The target is a bacterial NAD-dependent epimerase/dehydratase domain-containing protein.

Target sequence: MAFASSAGAIYAGSAEYFISERTDPVPTTAYAREKLTQEALVRSFADANGGRTVLLARLSTLYGVGQSFGKQQGLIAHIARCILRNRPIQIYVPLDTIRDYIAADDAAAAMIWALRATSDEPGVLTKIIASEQPVTIAEIISVFKRIARRAPRLITSASKRTGIYPRRVQFRSVVAPQSAWVPKTSLLVGIAQVMAAERAAFAHGPEA

Starting minibinder sequence: SDEEIAKALMKLLKKQVEQFQIFAEDFKDGDDEDGKEILEEMKNYLKVQMDILKEDFGDTDDLDAFFKDALDVLDLQ

This is the structural model for those sequences.
């Protein structure tokens, strides 16, 4: 059994240069506290059911094809749709903001490999599922420029509330399985797939 | 079990190959340098995944046939 939690939310208040599973959570939002409450409930469920094997997957920012339950979401999908519709892109944080973005299919593979590592062992395994590649928003825009063959129009503004979140969030998991399956989808490939999927959805129109 | 894990990973990779095939059709006619780079990275991704699966689960005829077909499609570019 696997439960999806959020590394970005849970660790948002952390001052650590590299965030690992050994880093103390520092939630700064109601959403982050809700996720920690959900994790505690999952641990209680596993304990009450004979130590049932559970993966608590603390995911970084998912993007791309393979997101179930509707349309692609998040910054990368938003930029793709804006480019296709020739609309300006609103960015509320500095362009040098560093986050971790993981392709949805890479996260799925990483979770499957982590579930294998928990096989035959009762209990709860907590693992950060991230690309472990720091990426700026400027780098994302640069990749879109290469793929779309034009510069997207940007409207930038900083929210006063961005001071709660660190300028840089970078993950480095220390929980097995170690590195042999480390997500390999480059940002170039991942964004190209997002653009192809959004272009296909745009071409089908409302009747599709 | 290892059998269930391998089936789940193969199902995921089958979906990824379908997405790569859609992308490859868009670039089969051009001398687009970015498209060629993207297709080469997709091919390398599949080769790495195949090597990992073979290392941990051993060779199977179905797995070998699947990856040979997928790599041939990408090499048509």
């Amino acid at each position: 059994m696997a439960f999806a939690s959020s590394a970005g939310a849970i660790y948002a208040g952390s001052a650590e240069y590299f965030i690992s599973e050994r880093t103390d959570p520092v939630p700064t939002t109601a959403y982050a506290r809700e996720k920690l409450t959900q994790e505690a409930l999952v641990r209680s469920f596993a304990d009450a059911n004979g130590g049932r094997t559970v993966l608590l997957a603390r995911l970084s920012t998912l993007y791309g094809v393979g997101q179930s339950f509707g349309k692609q979401q998040g910054l990368i999908a938003h930029i793709a749709r804006c480019i296709l519709r020739n609309r300006p892109i609103q960015i509320y944080v500095p362009l040098d903001t560093i986050r971790d973005y993981i392709a949805a299919d890479d996260a799925a593979a990483a979770m499957i490999w982590a579930l294998r590592a928990t096989s035959d062992e009762p209990g709860v395994l907590t693992k950060i599922i991230a690309s472990e590649q720091p990426v700026t928003i400027a780098e994302i825009i640069s990749v879109f420029k290469r793929i779309a063959r034009r510069a997207p129009r940007l409207i930038t503004s900083a929210s006063k509330r961005t001071g709660i979140y660190p300028r840089r969030v970078q993950f480095r998991s220390v929980v097995a399985p170690q590195s042999a399956w480390v997500p390999k989808t480059s940002l170039l490939v991942g964004i190209a797939q997002v653009m192809a999927a959004e272009r296909a959805a745009f071409a089908h129109g409302p009747e599709a | 079990s290892d059998e269930e894990i391998a089936k789940a990973l193969m199902k995921l990779l089958k979906k990824q190959v379908e997405q790569f095939q859609i992308f490859a059709e868009d670039f089969k006619d051009g001398d687009d340098e970015d498209g060629k780079e993207i297709l080469e990275e997709m091919k390398n991704y599949l080769k790495v995944q195949m090597d990992i699966l073979k290392e941990d689960f051993g060779d199977t005829d179905d797995l070998d046939a699947f990856f040979k077909d997928a790599l041939d499609v990408l090499d048509l570019q």

All structures and binding effects described here are computed predictions, not experimental findings.

## Trial 1: L12V and D32E

Scoring L12V with D32E suggests poorer binding than the starting design, which remains the baseline, the best design so far. In the binder's first helix, L12 rests against target A108, A109 and I112, whereas the shorter valine meets only target D105. Binder loop residue 32 keeps its salt bridge to target R149. Lost hydrophobic contact is the likelier cause, although the swaps are not tested separately.

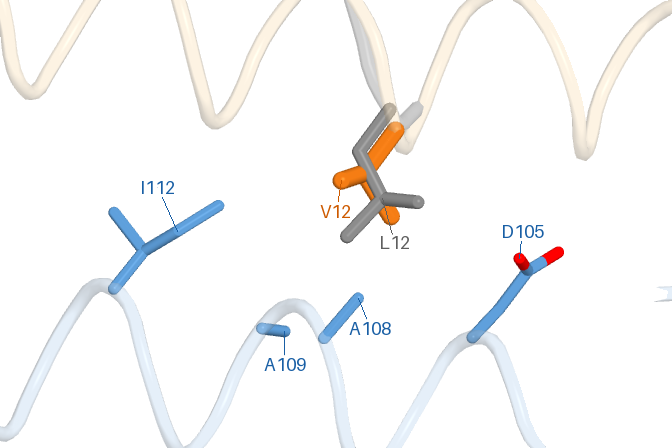
L12V beside target D105, A108, A109 and I112, with the old side chain gray, the new one orange and target residues blue. These views use one predicted model apiece and draw its polar contacts as dashes; the text goes by what most predictions agree on, which may be fewer bonds.

## Trial 2: L9M, E41W, M42F and F57Y

The variant with L9M, E41W, M42F and F57Y has much lower predicted affinity than the baseline and is dropped. It yields no reliable bound structure, so its contacts are unknown. In the baseline, binder E41 hydrogen-bonds to target S186, and both E41 and M42 touch target V189. Two aromatic rings may crowd this part of the second helix, but the other swaps could also contribute.

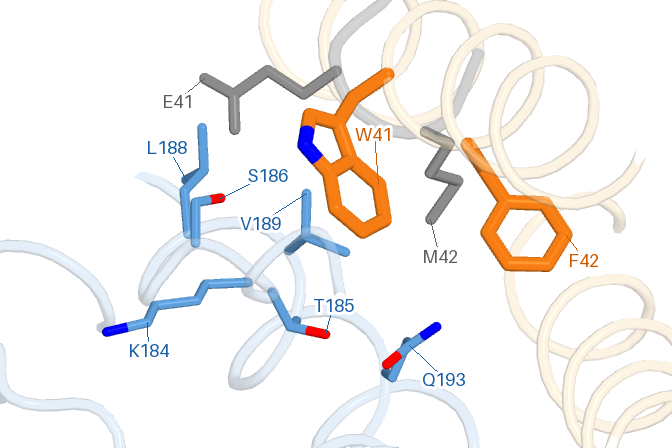
E41W and M42F with target K184, T185, S186, L188, V189 and Q193.

## Trial 3: A8Q, L9F, D32Y and I52D

With A8Q, L9F, D32Y and I52D, the binder's predicted hold loosens sharply, and the baseline stands. The model cannot place this variant with confidence. Binder A8, L9 and I52 normally cover a hydrophobic surface formed by target A109, I112, W113 and W181, which probably accommodates added polarity or charge poorly. D32Y also removes the charge that pairs with target R149.

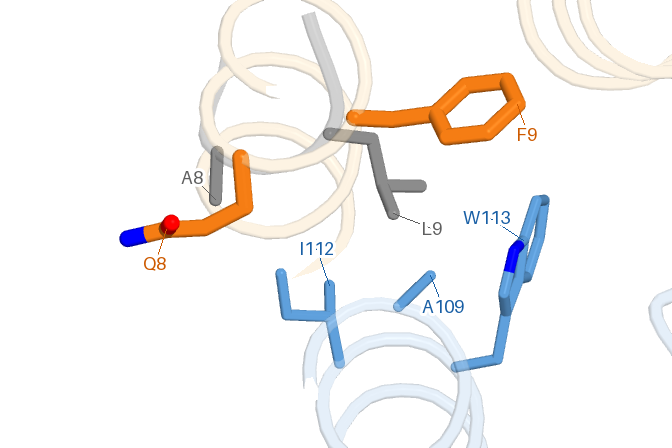
L9F and A8Q, laid onto the earlier design's pose, near target A109, I112 and W113.

## Trial 4: F23L

For the F23L variant, the interface is predicted to bind far better, making it the new baseline. Both side chains sit on the first helix against target A192. Elsewhere, binder I38 loses contact with A192 and binder E41 with target V189, so the contacts do not explain the gain. Leucine may simply fit between the helices more easily than a rigid ring.

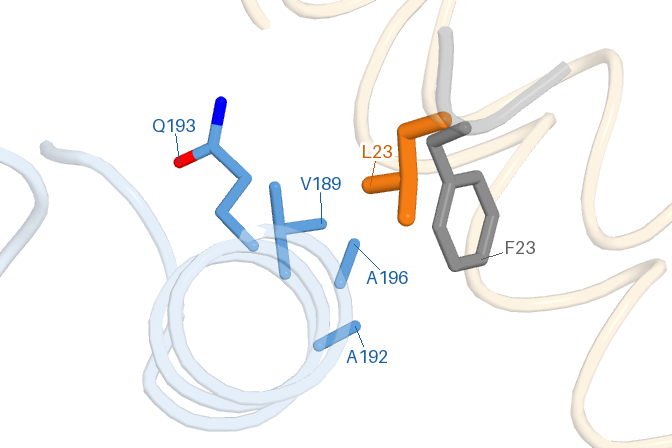
F23L with target V189, A192, Q193 and A196.

## Trial 5: D2E

Scoring D2E suggests essentially unchanged binding, and the swap is not kept. Near the binder's N-terminus, either acid forms a salt bridge with target R116, so the extra methylene seems to matter little. A new contact between binder I52 and target P183 brings no clear benefit.

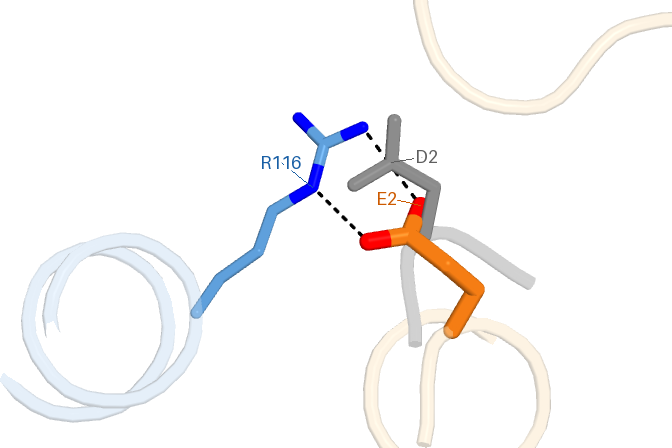
D2E beside target R116.

## Trial 6: A8L, L12A, I38T and F57Y

Combining A8L, L12A, I38T and F57Y gives far lower predicted affinity, leaving the baseline in place. No dependable pose emerges. The swaps shrink the binder side chain over target A108 and A109, enlarge the one against I112, and add hydroxyl groups to those facing L188 and W113. Any of these could disturb hydrophobic packing.

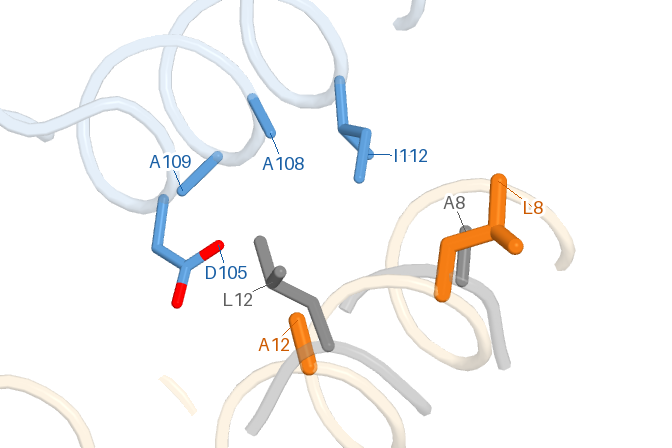
L12A and A8L, laid onto the earlier design's pose, near target D105, A108, A109 and I112.

## Trial 7: L23M, D26I, D32E and E41L

With L23M, D26I, D32E and E41L, the modelled hold on the target weakens greatly, and the variant is discarded. Its position on the target is uncertain. It replaces the favorable binder L23, puts a hydrophobic residue where D26 grazes target A196, and removes the side chain that hydrogen-bonds to target S186. No single swap can be blamed.

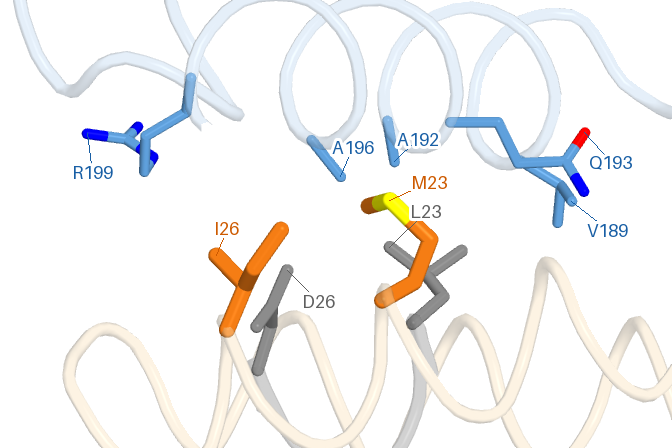
L23M and D26I, laid onto the earlier design's pose, near target V189, A192, Q193, A196 and R199.

## Trial 8: I5Y and K15R

For the I5Y and K15R variant, computed binding is much better, and both swaps enter the baseline. On the first helix, Y5 meets the same target residues as isoleucine, I112, L115 and R116, and its broad ring may cover them more fully. Binder R15 preserves the salt bridge to target D105 and also reaches V65. Nearby, binder Q16 gains hydrogen bonds to target D105 and Q193, while a few packing contacts disappear elsewhere. The benefit cannot be divided between the two swaps.

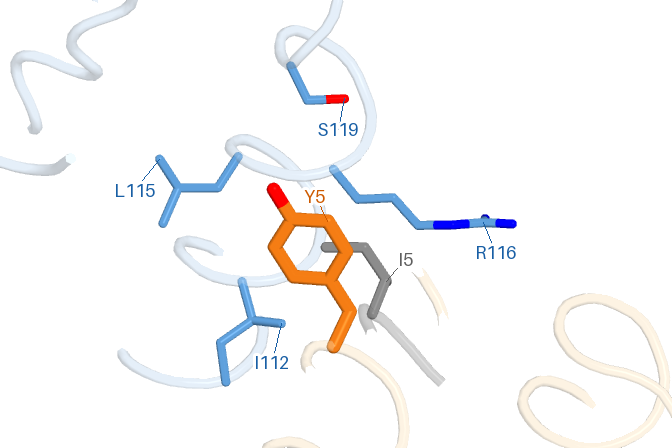
I5Y with target I112, L115, R116 and S119.

## Trial 9: D2E, Q49M, D56N and L71N

Scoring D2E, Q49M, D56N and L71N together suggests better binding, and all four are carried forward. On the second helix, N56 trades aspartate's salt bridge with target R116 for a hydrogen bond, keeping the backbone hydrogen bond and the contact with W113. Binder M49 offers target P183 a less polar partner, and binder I52 shifts from P183 to W181 and V182.

Binder E2 still pairs with target R116, and N71, on the third helix, has no lasting target contact. Since D2E alone made little difference earlier, the gain probably involves the other swaps.

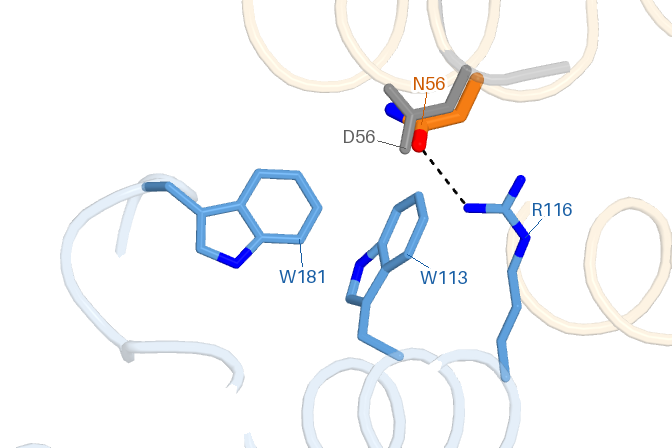
D56N with target W113, R116 and W181.

## Trial 10: E41S

Variant E41S has a predicted affinity similar to that of the baseline, which is retained. Binder E41 hydrogen-bonds to target S186 and lies against V189, while serine only brushes them. These contacts therefore appear dispensable, at least with a small polar replacement.

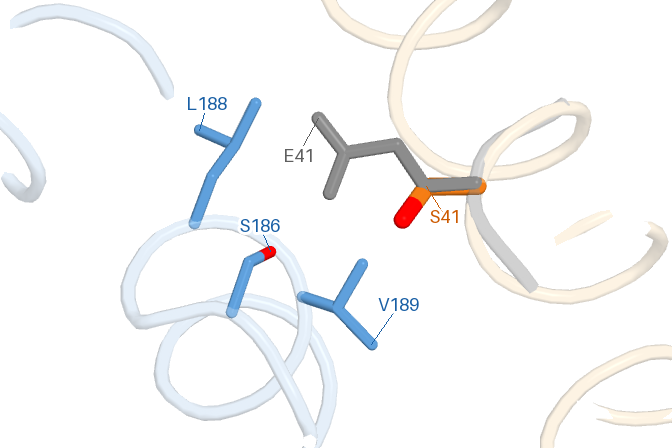
E41S with target S186, L188 and V189.

## Trial 11: F57D

With F57D, the binder's predicted hold loosens markedly, so phenylalanine stays. Binder F57, on the second helix, lies against target W113 and R116. Aspartate keeps no stable contact, even though its charge complements arginine. This single swap suggests that the site depends on a large nonpolar surface.

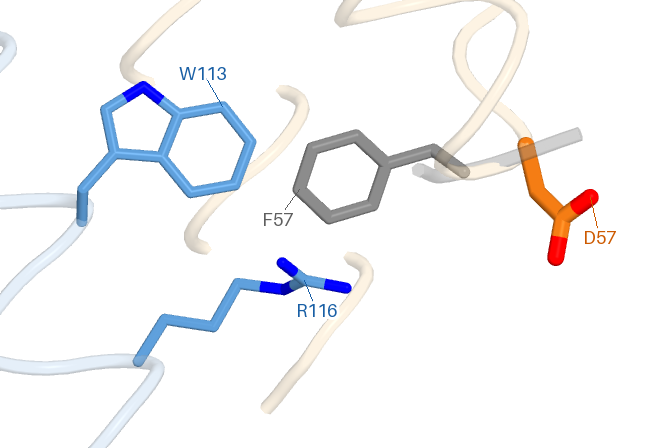
F57D beside target W113 and R116.

## Trial 12: E37K

For the E37K variant, the interface is predicted to bind about as well as before, and the baseline is unchanged. Binder E37 forms a salt bridge with target R146, whereas lysine brings a like charge close to it. Both touch target L188. The reversal may be tolerated because lysine is flexible and binder D34 also pairs with R146.

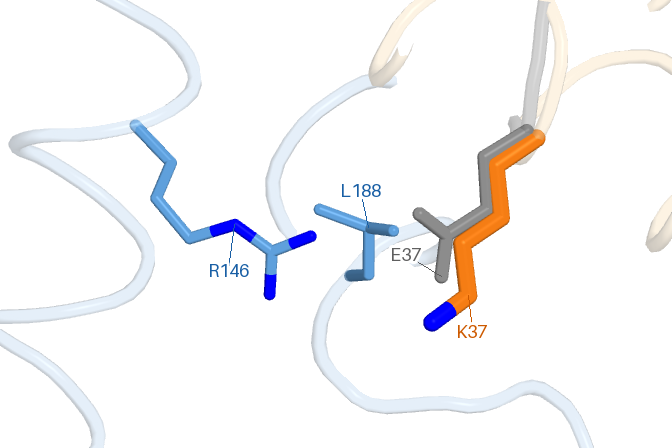
E37K with target R146 and L188.

## Trial 13: E2M, A8L, L9E and E41D

Scoring E2M, A8L, L9E and E41D suggests far poorer binding, and none is kept. The model finds no trustworthy binding mode. L9E is a plausible cause, as it charges a binder position that faces target A109, I112 and W113. However, E2M also forfeits a salt bridge to target R116, and A8L may crowd I112.

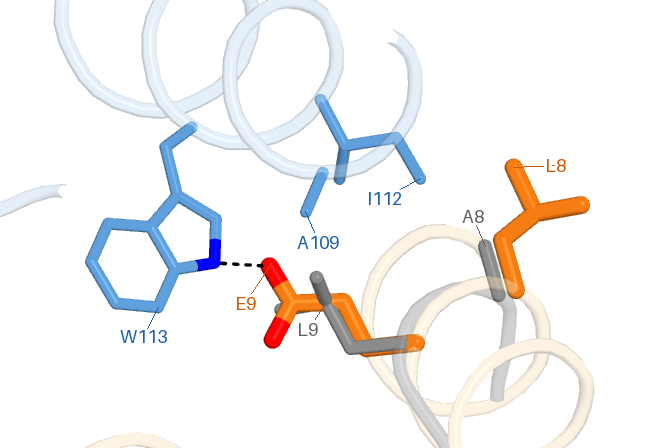
L9E and A8L near target A109, I112 and W113.

## Trial 14: L12E, D34E, E41D and I52M

The variant carrying L12E, D34E, E41D and I52M has much lower predicted affinity and is set aside. Its bound arrangement is unresolved. L12E places an acid where the binder covers target A108 and A109, probably the harshest change. The two acid exchanges preserve charge, and I52M stays hydrophobic beside target W113 and W181, but none is assessed alone.

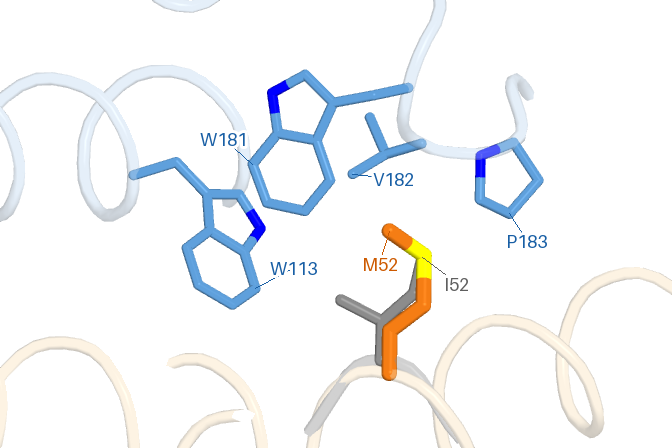
I52M, laid onto the earlier design's pose, near target W113, W181, V182 and P183.

## Trial 15: M49S and I52V

With M49S and I52V, the predicted hold is about the same, and the baseline stays. Binder S49 only skims target P183, and V52 keeps W113 but loses W181 and V182. Contact with this edge of the target thus seems to contribute little.

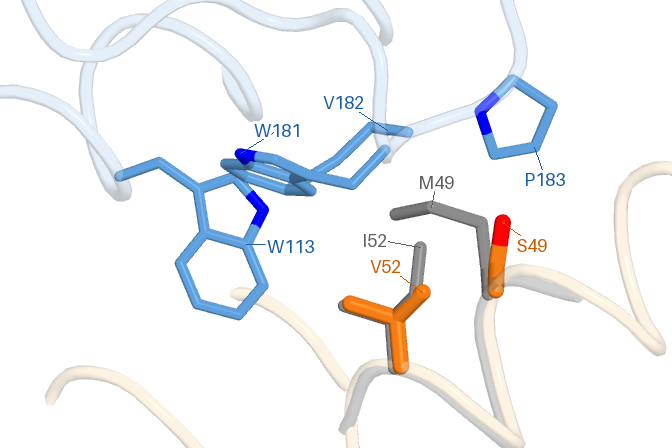
I52V and M49S with target W113, W181, V182 and P183.

## What the predictions favor

The best design comes from trial 9 and carries D2E, I5Y, K15R, F23L, Q49M, D56N and L71N. Its interface is modelled with confidence, and its predicted binding is far better than that of the starting design.

Final sequence: SEEEYAKALMKLLKRQVEQFQILAEDFKDGDDEDGKEILEEMKNYLKVMMDILKENFGDTDDLDAFFKDANDVLDLQ

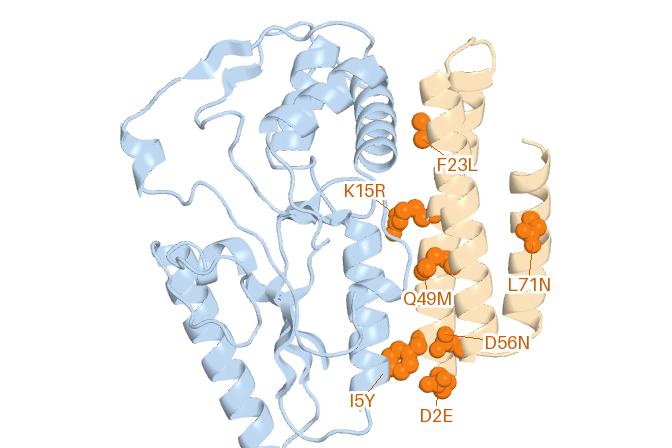
The final complex, with the target pale blue, the binder pale orange and side chains that differ from the start shown as orange spheres.

The predictions favor hydrophobic coverage of the target helix spanning A108 to R116, supplied by binder Y5, A8, L9, L12, I52 and F57. Single swaps give the firmest guidance: phenylalanine is much preferred to aspartate at binder position 57, and leucine to phenylalanine at position 23, opposite target A192.

Around this core, the favored design pairs binder R15 and Q16 with target D105, and binder E2 and N56 with target R116. Support for Y5, R15 and N56 comes only from combined swaps. Binder positions 37, 41, 49 and 52 tolerate lysine, serine, serine and valine, respectively.

The predictions argue against an acid at binder position 57. Less certainly, because other swaps accompany them, they also disfavor acids at 9, 12 and 52, shorter side chains at 12, and added bulk at 8, 41 and 42.